# Editing an antibody Fv against UPF0235 protein H8F25_00490

The target was UPF0235 protein H8F25_00490 from Synechococcaceae.

Target sequence: MTGHRHRSPSRHNATAAEHQEEGAKALAVWIQPRASRDAVVGEREGMVAIRLQAPPVDGAANAALLRFLARRLGCPTTAVQLLRGERSRCKWVAVEGVPAAELKRRLLALGDT

Starting Fv, numbered sequentially along each chain: VH: QVQLQQPGAELVKPGASVKLSCKASGYTFTRYAMNWVKQRPGQGLEWIGNIFPAVGKVNYNERFKSKATLTVDTSSSTAYMQLSSLTSDDSAVYYCARLYSAIGGFAYWGQGTLVTVSA VL: EIVMTQAAPSVPVTPGESVSISCRSSKSLVHSDGIDFLYWFLQRPGQSPQLLIYRASERLSGVPDRFSGSGSGTAFTLRISRVEAEDVGVYYCLQNMEAPFTFGAGTKLELK

Predicted starting complex, target first:
């Protein structure tokens, strides 16, 4: 039980990832597909963890992610871009005109149970 | 103040190519897509496509996919559109525009470049 | 591709009259929580287009309050009360909900 249940101290990668993410103008998100509902789960190693109902097949999860973000931000889907990680659970997203740090803050503040 | 600067006119020969420029100032160039819009004399507006400068991702209207090539130079905050194999149908005003802002309904247009294709 | 239809190519008007300009989309433009991604532009002769209305009904700061947008879903209206001479030009609707972004064909407001 000692020490191995807590990954954050030995995994300071979250801070480095956030700095690289800000430099790249994109937010890293972690996708959990096949969930019961779409929701922001919280933060995981500097990434915003997002649960999606969509299956992890051929763009279905990607499309669901873009729609989810657009709905949460009140913007058209065309303002939300998937920049990297098309075939990965770790994805890099941007919203036109919204800095990555502000996007992260808004997603985490909304929580959406 | 947001400004999009375009040259006023280009006179070109049929079959040639032309590269139109749009220099942006007054905002963070890499944060917003740059859109290109065609307007033939006395006609309506057609969206050609846009480019996201941070990564160079381009979305084309299918009707223009073989005609237009969109690029950016982020170091000079300049967007470019190259039009290839010019014909008289390409004679038009070409606008660059920022058509969306997450903070509201701001849209910014260049003054347009009149391209005249003349033998 | 979403088709934007402005049925009237021109509308003649006498200064001081009120007019309405219609725009219809082939698909609902409501994306989330009642937000319609529909925009109205005015292009005056010899000028670039300028934004008047965003999100179907939100007037851009600095646009006179005689311009108003209404409608939702697939049917939208731009109303201009007490038309002035500087209101002449071509009015375009635009959707940016889906790529390709599409404009209506335009409605020219002309003085009688």
């Amino acid at each position: 039980m000692t020490g191995h249940r807590h990954r954050s101290p030995s995994r300071h990668n979250a801070t480095a990832a956030e700095h690289q993410e800000e430099g790249a103008k994109a937010l890293a998100v972690w996708i959990q597909p096949r969930a019961s509902r779409d929701a922001v789960v919280g933060e995981r190693e500097g990434m915003v963890a997002i649960r999606l109902q969509a299956p992890p097949v051929d763009g279905a999860a990607n499309a669901a992610l873009l729609r989810f973000l657009a709905r949460r931000l009140g913007c058209p889907t065309t303002a939300v871009q998937l920049l990297r990680g098309e075939r990965s659970r770790c994805k890099w997203v941007a919203v036109e005109g919204v800095p990555a740090a502000e996007l992260k803050r808004r997603l985490l503040a909304l929580g959406d149970t | 103040q947001v400004q999009l600067q375009q040259p006023g006119a280009e006179l070109v020969k049929p079959g040639a190519s032309v590269k139109l420029s749009c220099k942006a100032s007054g905002y963070t160039f890499t944060r917003y897509a740059m859109n290109w819009v065609k307007q033939r004399p006395g006609q309506g507006l057609e969206w050609i496509g846009n480019i996201f400068p941070a990564v160079g991702k381009v979305n084309y209207n299918e009707r223009f996919k073989s005609k237009a090539t969109l690029t950016v130079d982020t170091s000079s905050s300049t967007a470019y559109m190259q039009l290839s194999s010019l014909t008289s149908d390409d004679s038009a005003v070409y606008y660059c525009a920022r058509l969306y802002s997450a903070i509201g309904g701001f849209a910014y247009w260049g003054q347009g470049t009149l391209v005249t294709v003349s033998a | 591709e979403i088709v934007m239809t402005q049925a009237a190519p021109s509308v003649p008007v006498t200064p001081g009259e009120s007019v309405s300009i219609s725009c219809r989309s082939s698909k609902s433009l409501v994306h989330s929580d009642g937000i319609d991604f529909l925009y109205w532009f005015l292009q005056r002769p010899g000028q670039s287009p300028q934004l008047l209305i965003y999100r179907a009904s939100e007037r851009l700061s600095g646009v006179p309050d005689r311009f108003s947008g209404s409608g939702s879903g697939t049917a939208f209206t731009l109303r201009i009360s007490r038309v002035e001479a500087e209101d002449v030009g071509v009015y375009y609707c635009l959707q940016n909900m889906e790529a390709p972004f599409t404009f209506g064909a335009g409605t020219k407001l002309e003085l009688k």

All structures were computed, and every binding outcome was judged from those models rather than measured.

## Step 1: VH Y100H

VH Y100, in CDR-H3, packed against target P76, A79 and E96. The Y100H mutant was classified as strongly affinity-reducing in the prediction and was dropped. No reliable complex emerged. Histidine, smaller and more polar, may have covered this partly nonpolar patch poorly.

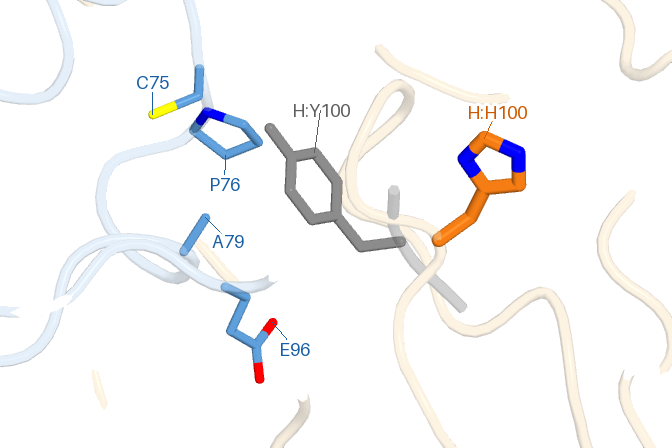
VH Y100H beside target C75, P76, A79 and E96, with the old side chain gray, the new one orange and target residues blue. The close-ups each come from a single predicted structure, whose polar contacts are dashed; only those that persist from model to model count as bonds in the text.

## Step 2: VH Y32Q + VL F37Y

VH Y32, in CDR-H1, lay against target E96 and G97, and VL F37, in CDR-L1, against target C75 and P76. Incorporating both edits was predicted to reduce affinity sharply, so the parent was kept. The Fv could not be placed with confidence. Either the lost ring at VH 32 or the added hydroxyl near a nonpolar surface could have been responsible.

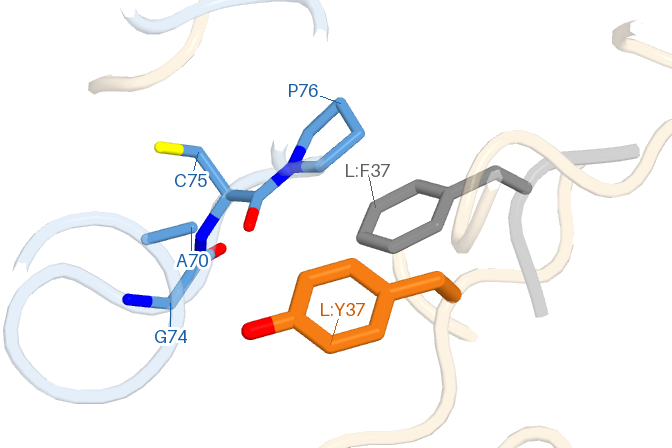
VL F37Y with target A70, G74, C75 and P76.

## Step 3: VH L99R

VH L99, in CDR-H3, had no consistent contact with the target. In the L99R variant, the modelled association was stronger than in the parent, and the edit was carried forward.

The arginine formed a salt bridge with target E96, hydrogen-bonded to T78 and packed on A79 and E96. VH Y100 gave up its contacts with those last two residues, while VH A102 and I103 reached target C75 and VL D33 reached target R71. A long, positive side chain apparently suited a position within reach of both a carboxylate and a hydrogen-bond partner.

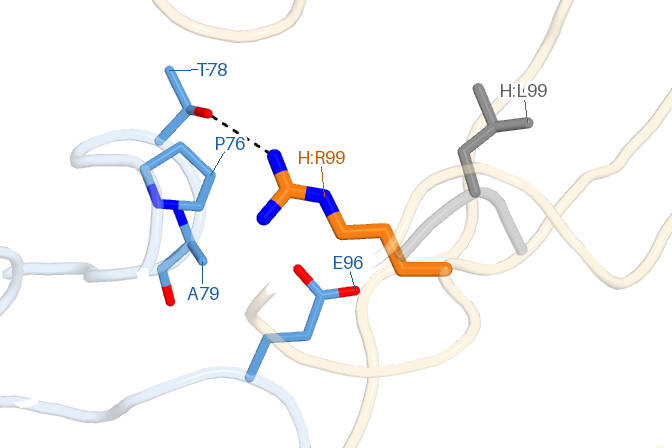
VH L99R with target P76, T78, A79 and E96.

## Step 4: VL F37M + VL R55D

VL F37 rested on target C75 and P76, while VL R55, in CDR-L2, only grazed target G74. With these two edits, predicted binding became much worse, and neither was kept. The model gave no dependable binding mode. Replacing a flat ring with a flexible chain and reversing a nearby charge were both plausible causes.

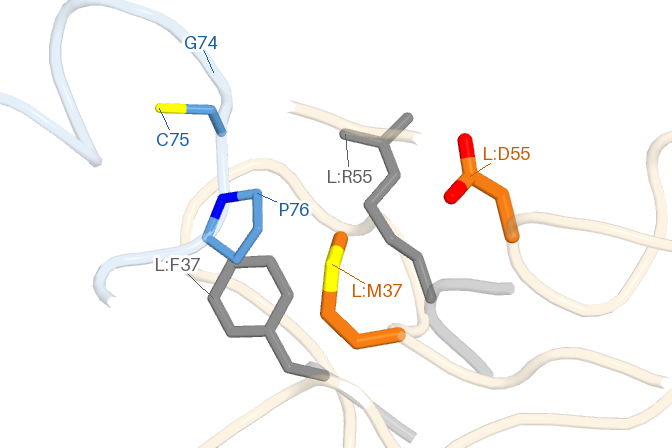
VL F37M + VL R55D with target G74, C75 and P76.

## Step 5: VH R31Y

VH R31, in CDR-H1, made a backbone-to-backbone hydrogen bond with target G97 and packed on G97 and P99. With R31Y, the computed hold on the target was essentially unchanged, and the parent stayed. Tyrosine kept the hydrogen bond and the P99 contact, although packing on G97 was lost, as was the contact of VL D33 with target R71. The tolerance probably reflected a bond that needed no particular side chain.

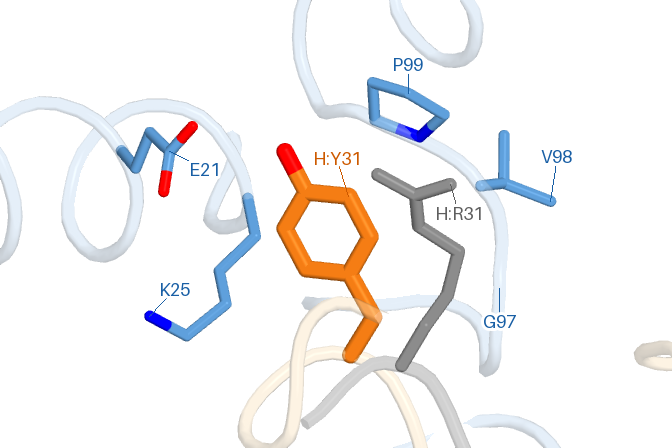
VH R31Y with target E21, K25, G97, V98 and P99.

## Step 6: VL S32T

VL S32, in CDR-L1, touched target R71. According to the model, S32T probably left recognition intact, and it was not adopted. Threonine made no lasting target contact, suggesting that the serine contact contributed little.

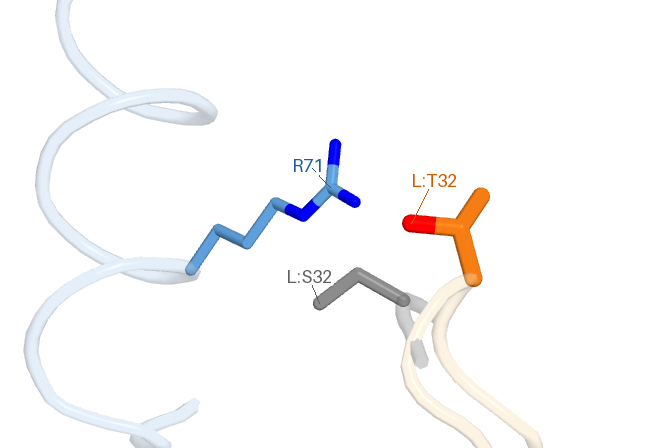
VL S32T with target R71.

## Step 7: VL F37W + VL N96V

VL F37 packed on target C75 and P76, and VL N96, in CDR-L3, hydrogen-bonded through its backbone to target T78. The double mutant was classified as affinity-enhancing in the prediction and became the parent.

Tryptophan covered target G74 as well as C75 and P76, while VL I35 lost its G74 contact. Valine preserved the backbone bond, and VH A54 gained a contact with target K25. A broader ring and a less polar neighbour may both have suited the surface around P76, but their effects were not separated.

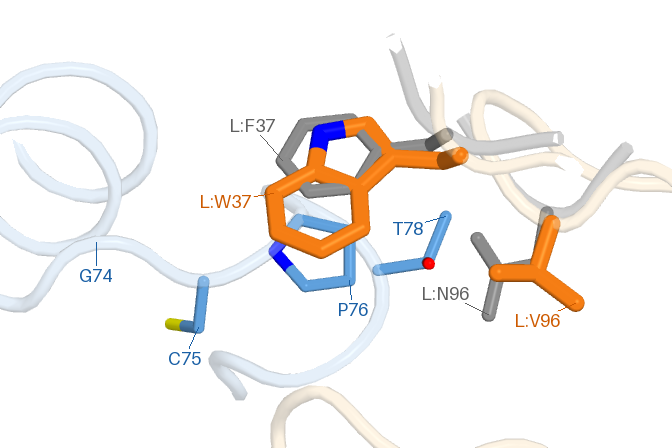
VL F37W + VL N96V with target G74, C75, P76 and T78.

## Step 8: VH A54L + VL W37F

VH A54, in CDR-H2, touched target K25, and VL W37 spanned target G74, C75 and P76. Incorporating these edits was not expected to alter affinity appreciably, so the parent was retained. Leucine added a contact with target L83, while phenylalanine gave up G74. Either a gain offset a loss or neither edit mattered much, leaving any advantage of tryptophan unproven.

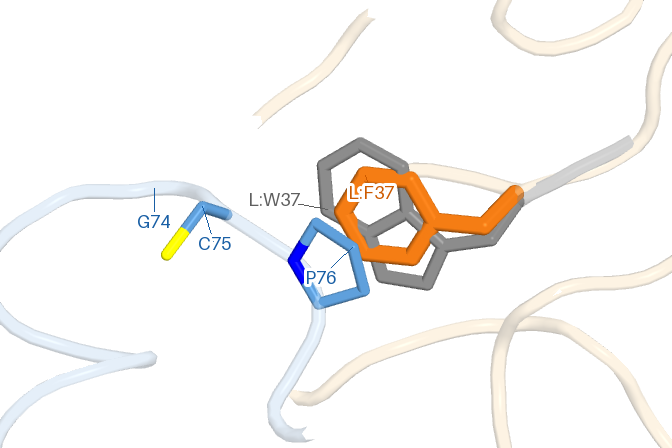
VL W37F with target G74, C75 and P76.

## Step 9: VH Y32S + VL S32Q

VH Y32 packed on target E96 and G97, whereas VL S32 only brushed target R71. In this variant, predicted binding was far weaker than in the parent, and the pair was discarded. No trustworthy pose was obtained. As in step 2, the VH 32 ring had been removed, which made it the likelier cause, though the glutamine could not be excluded.

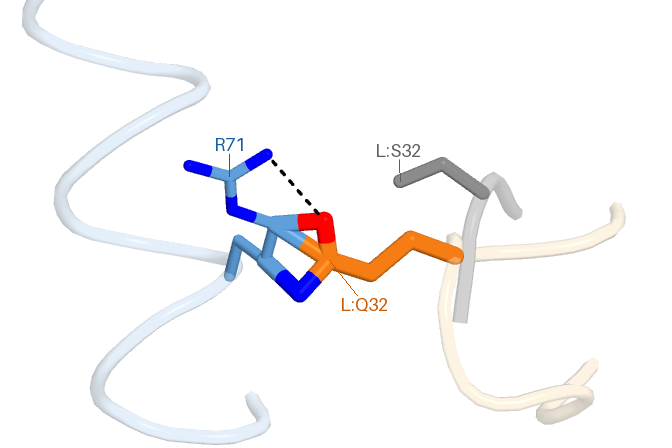
VL S32Q with target R71.

## Step 10: VL V96I + VL F101R

Both CDR-L3 residues met target T78, VL V96 through a backbone hydrogen bond and VL F101 through packing. When it came to this pair, modelled binding got much worse, and the parent stood.

Isoleucine kept the backbone bond and packed on target P76. Arginine hydrogen-bonded to the T78 backbone, but VH R99 lost its own bond to T78. The new arginine may have competed with R99 while replacing a nonpolar contact with a charge, although the isoleucine could also have contributed.

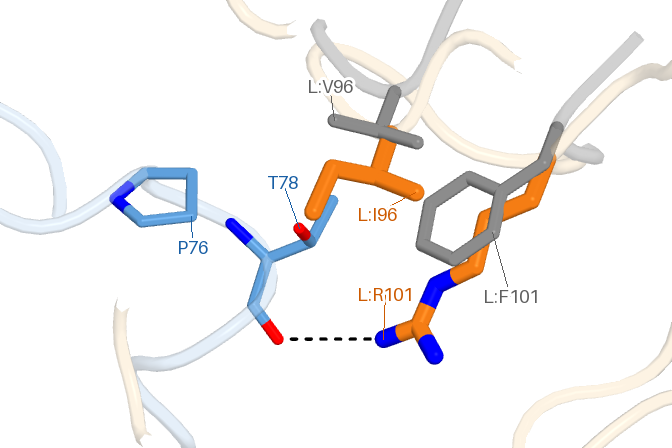
VL V96I + VL F101R with target P76 and T78.

## Step 11: VH K57R + VL V96A

VH K57, in CDR-H2, hydrogen-bonded to the backbone of target L82, and the VL V96 backbone to target T78. With both edits, the predicted hold on the target loosened, and they were not kept.

Arginine packed on target L82 and L83, bonded to both backbones and formed a salt bridge with E86. Alanine retained the T78 bond, but VH R99 lost contact with target A79. The added contacts did not account for the decline; reduced bulk at VL 96 or the cost of immobilizing an arginine may have outweighed them.

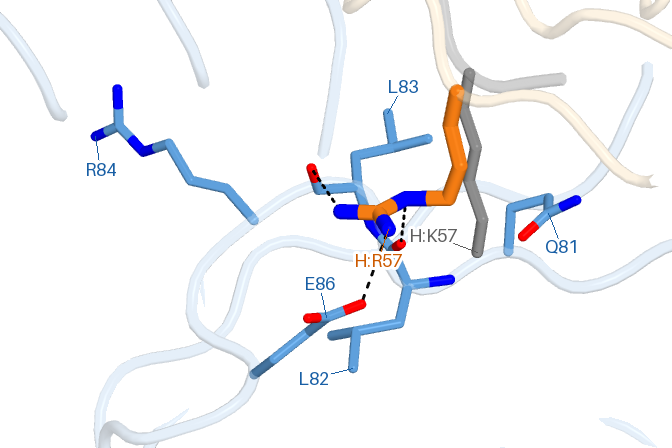
VH K57R with target Q81, L82, L83, R84 and E86.

## Step 12: VH A33S + VL F101L

VH A33, in CDR-H1, hydrogen-bonded through its backbone to target E96, and VL F101 packed on target T78. According to the model, the pair probably enhanced recognition, and it was carried forward.

Serine kept the backbone bond and added a side-chain hydrogen bond to E96, while leucine maintained the T78 packing. VH A102 also came against E96, and VH R99 lost its salt bridge to that residue. A small hydroxyl donor plausibly suited the carboxylate, but the gain could not be assigned to either edit alone.

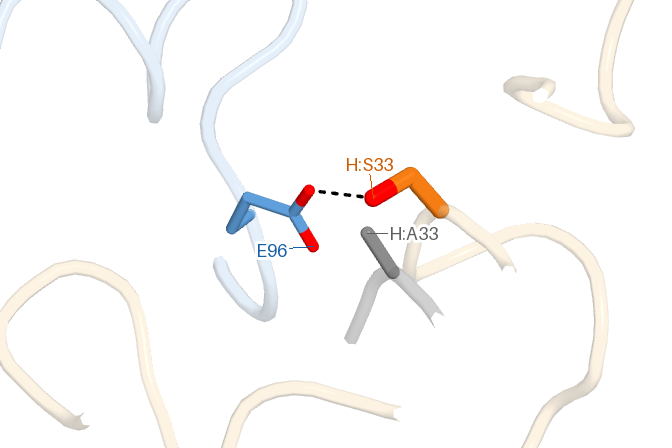
VH A33S with target E96.

## Step 13: VH R31E + VH Y32S

VH R31 bonded to the target G97 backbone and packed on G97, V98 and P99, while VH Y32 covered target E96 and G97. This mutant was classified as strongly affinity-reducing in the prediction and was set aside.

Glutamate retained only the backbone bond, and serine scarcely reached E96. VH A102 lost target E96 and VL V96 lost target P76. New contacts with target C75, T77 and T78 did not compensate. Lost packing along target residues 96 to 99 was the likely cause, perhaps compounded by a negative charge near E96.

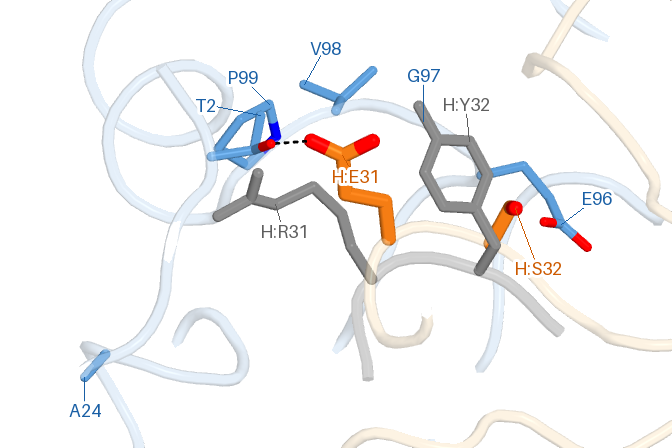
VH R31E + VH Y32S with target T2, A24, E96, G97, V98 and P99.

## Step 14: VL S32H

VL S32 lay against target R71. Incorporating S32H was predicted to leave affinity about the same, and the parent was kept. Histidine also packed on R71, consistent with a peripheral position that accepted different side chains.

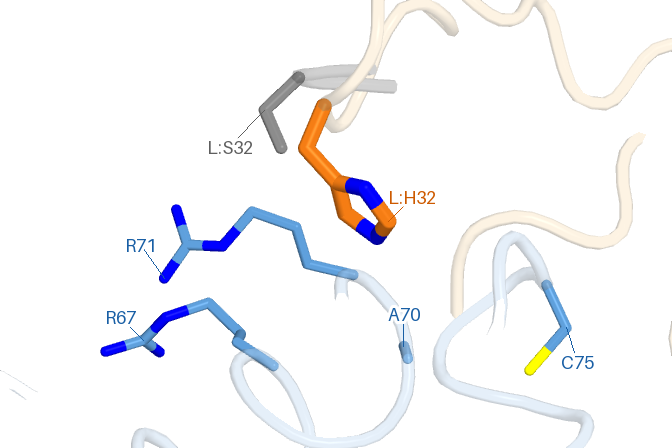
VL S32H with target R67, A70, R71 and C75.

## Step 15: VH Y32F

VH Y32 packed on target E96 and G97. In the Y32F variant, computed binding was about as strong as in the parent, which remained in place. Phenylalanine preserved both contacts, so the hydroxyl appeared dispensable. Together with steps 2, 9 and 13, this pointed to the ring as the useful feature.

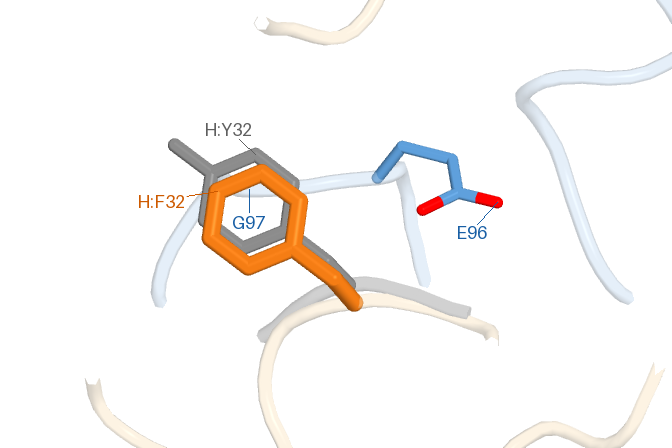
VH Y32F with target E96 and G97.

## Final design

The best design came from step 12 and carried VH A33S + VH L99R + VL F37W + VL N96V + VL F101L. Its interface was modelled with confidence, and it was predicted to bind far better than the starting Fv.

Final sequence: VH: QVQLQQPGAELVKPGASVKLSCKASGYTFTRYSMNWVKQRPGQGLEWIGNIFPAVGKVNYNERFKSKATLTVDTSSSTAYMQLSSLTSDDSAVYYCARRYSAIGGFAYWGQGTLVTVSA VL: EIVMTQAAPSVPVTPGESVSISCRSSKSLVHSDGIDWLYWFLQRPGQSPQLLIYRASERLSGVPDRFSGSGSGTAFTLRISRVEAEDVGVYYCLQVMEAPLTFGAGTKLELK

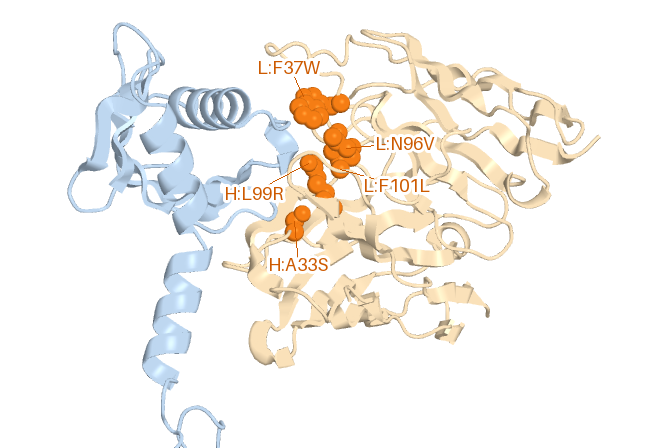
The final complex, with the target pale blue, the binder pale orange and side chains that differ from the start as orange spheres.

## What the target wanted from a binder

At the target E96 to P99 loop, the predictions favored an aromatic ring at VH 32, a small hydrogen-bond donor at VH 33 and a large residue, arginine or tyrosine, at VH 31. Arginine at VH 99, reaching target T78, A79 and E96, was the only edit to improve predicted binding on its own.

Along target G74 to T78, they favored nonpolar packing: tryptophan or phenylalanine at VL 37, valine at VL 96 and leucine at VL 101, though these preferences came from paired edits. VH F52, V55, K57 and N59 held the target Q81 to L83 strand, where extra contacts brought no evident gain. VL 32 tolerated serine, threonine or histidine.

The predictions argued against histidine at VH 100, tested in the starting design, and against non-aromatic polar residues at VH 32. Less certainly, because each had a partner edit, they disfavored acidic residues at VH 31 and VL 55, tyrosine or methionine at VL 37, and arginine at VL 101.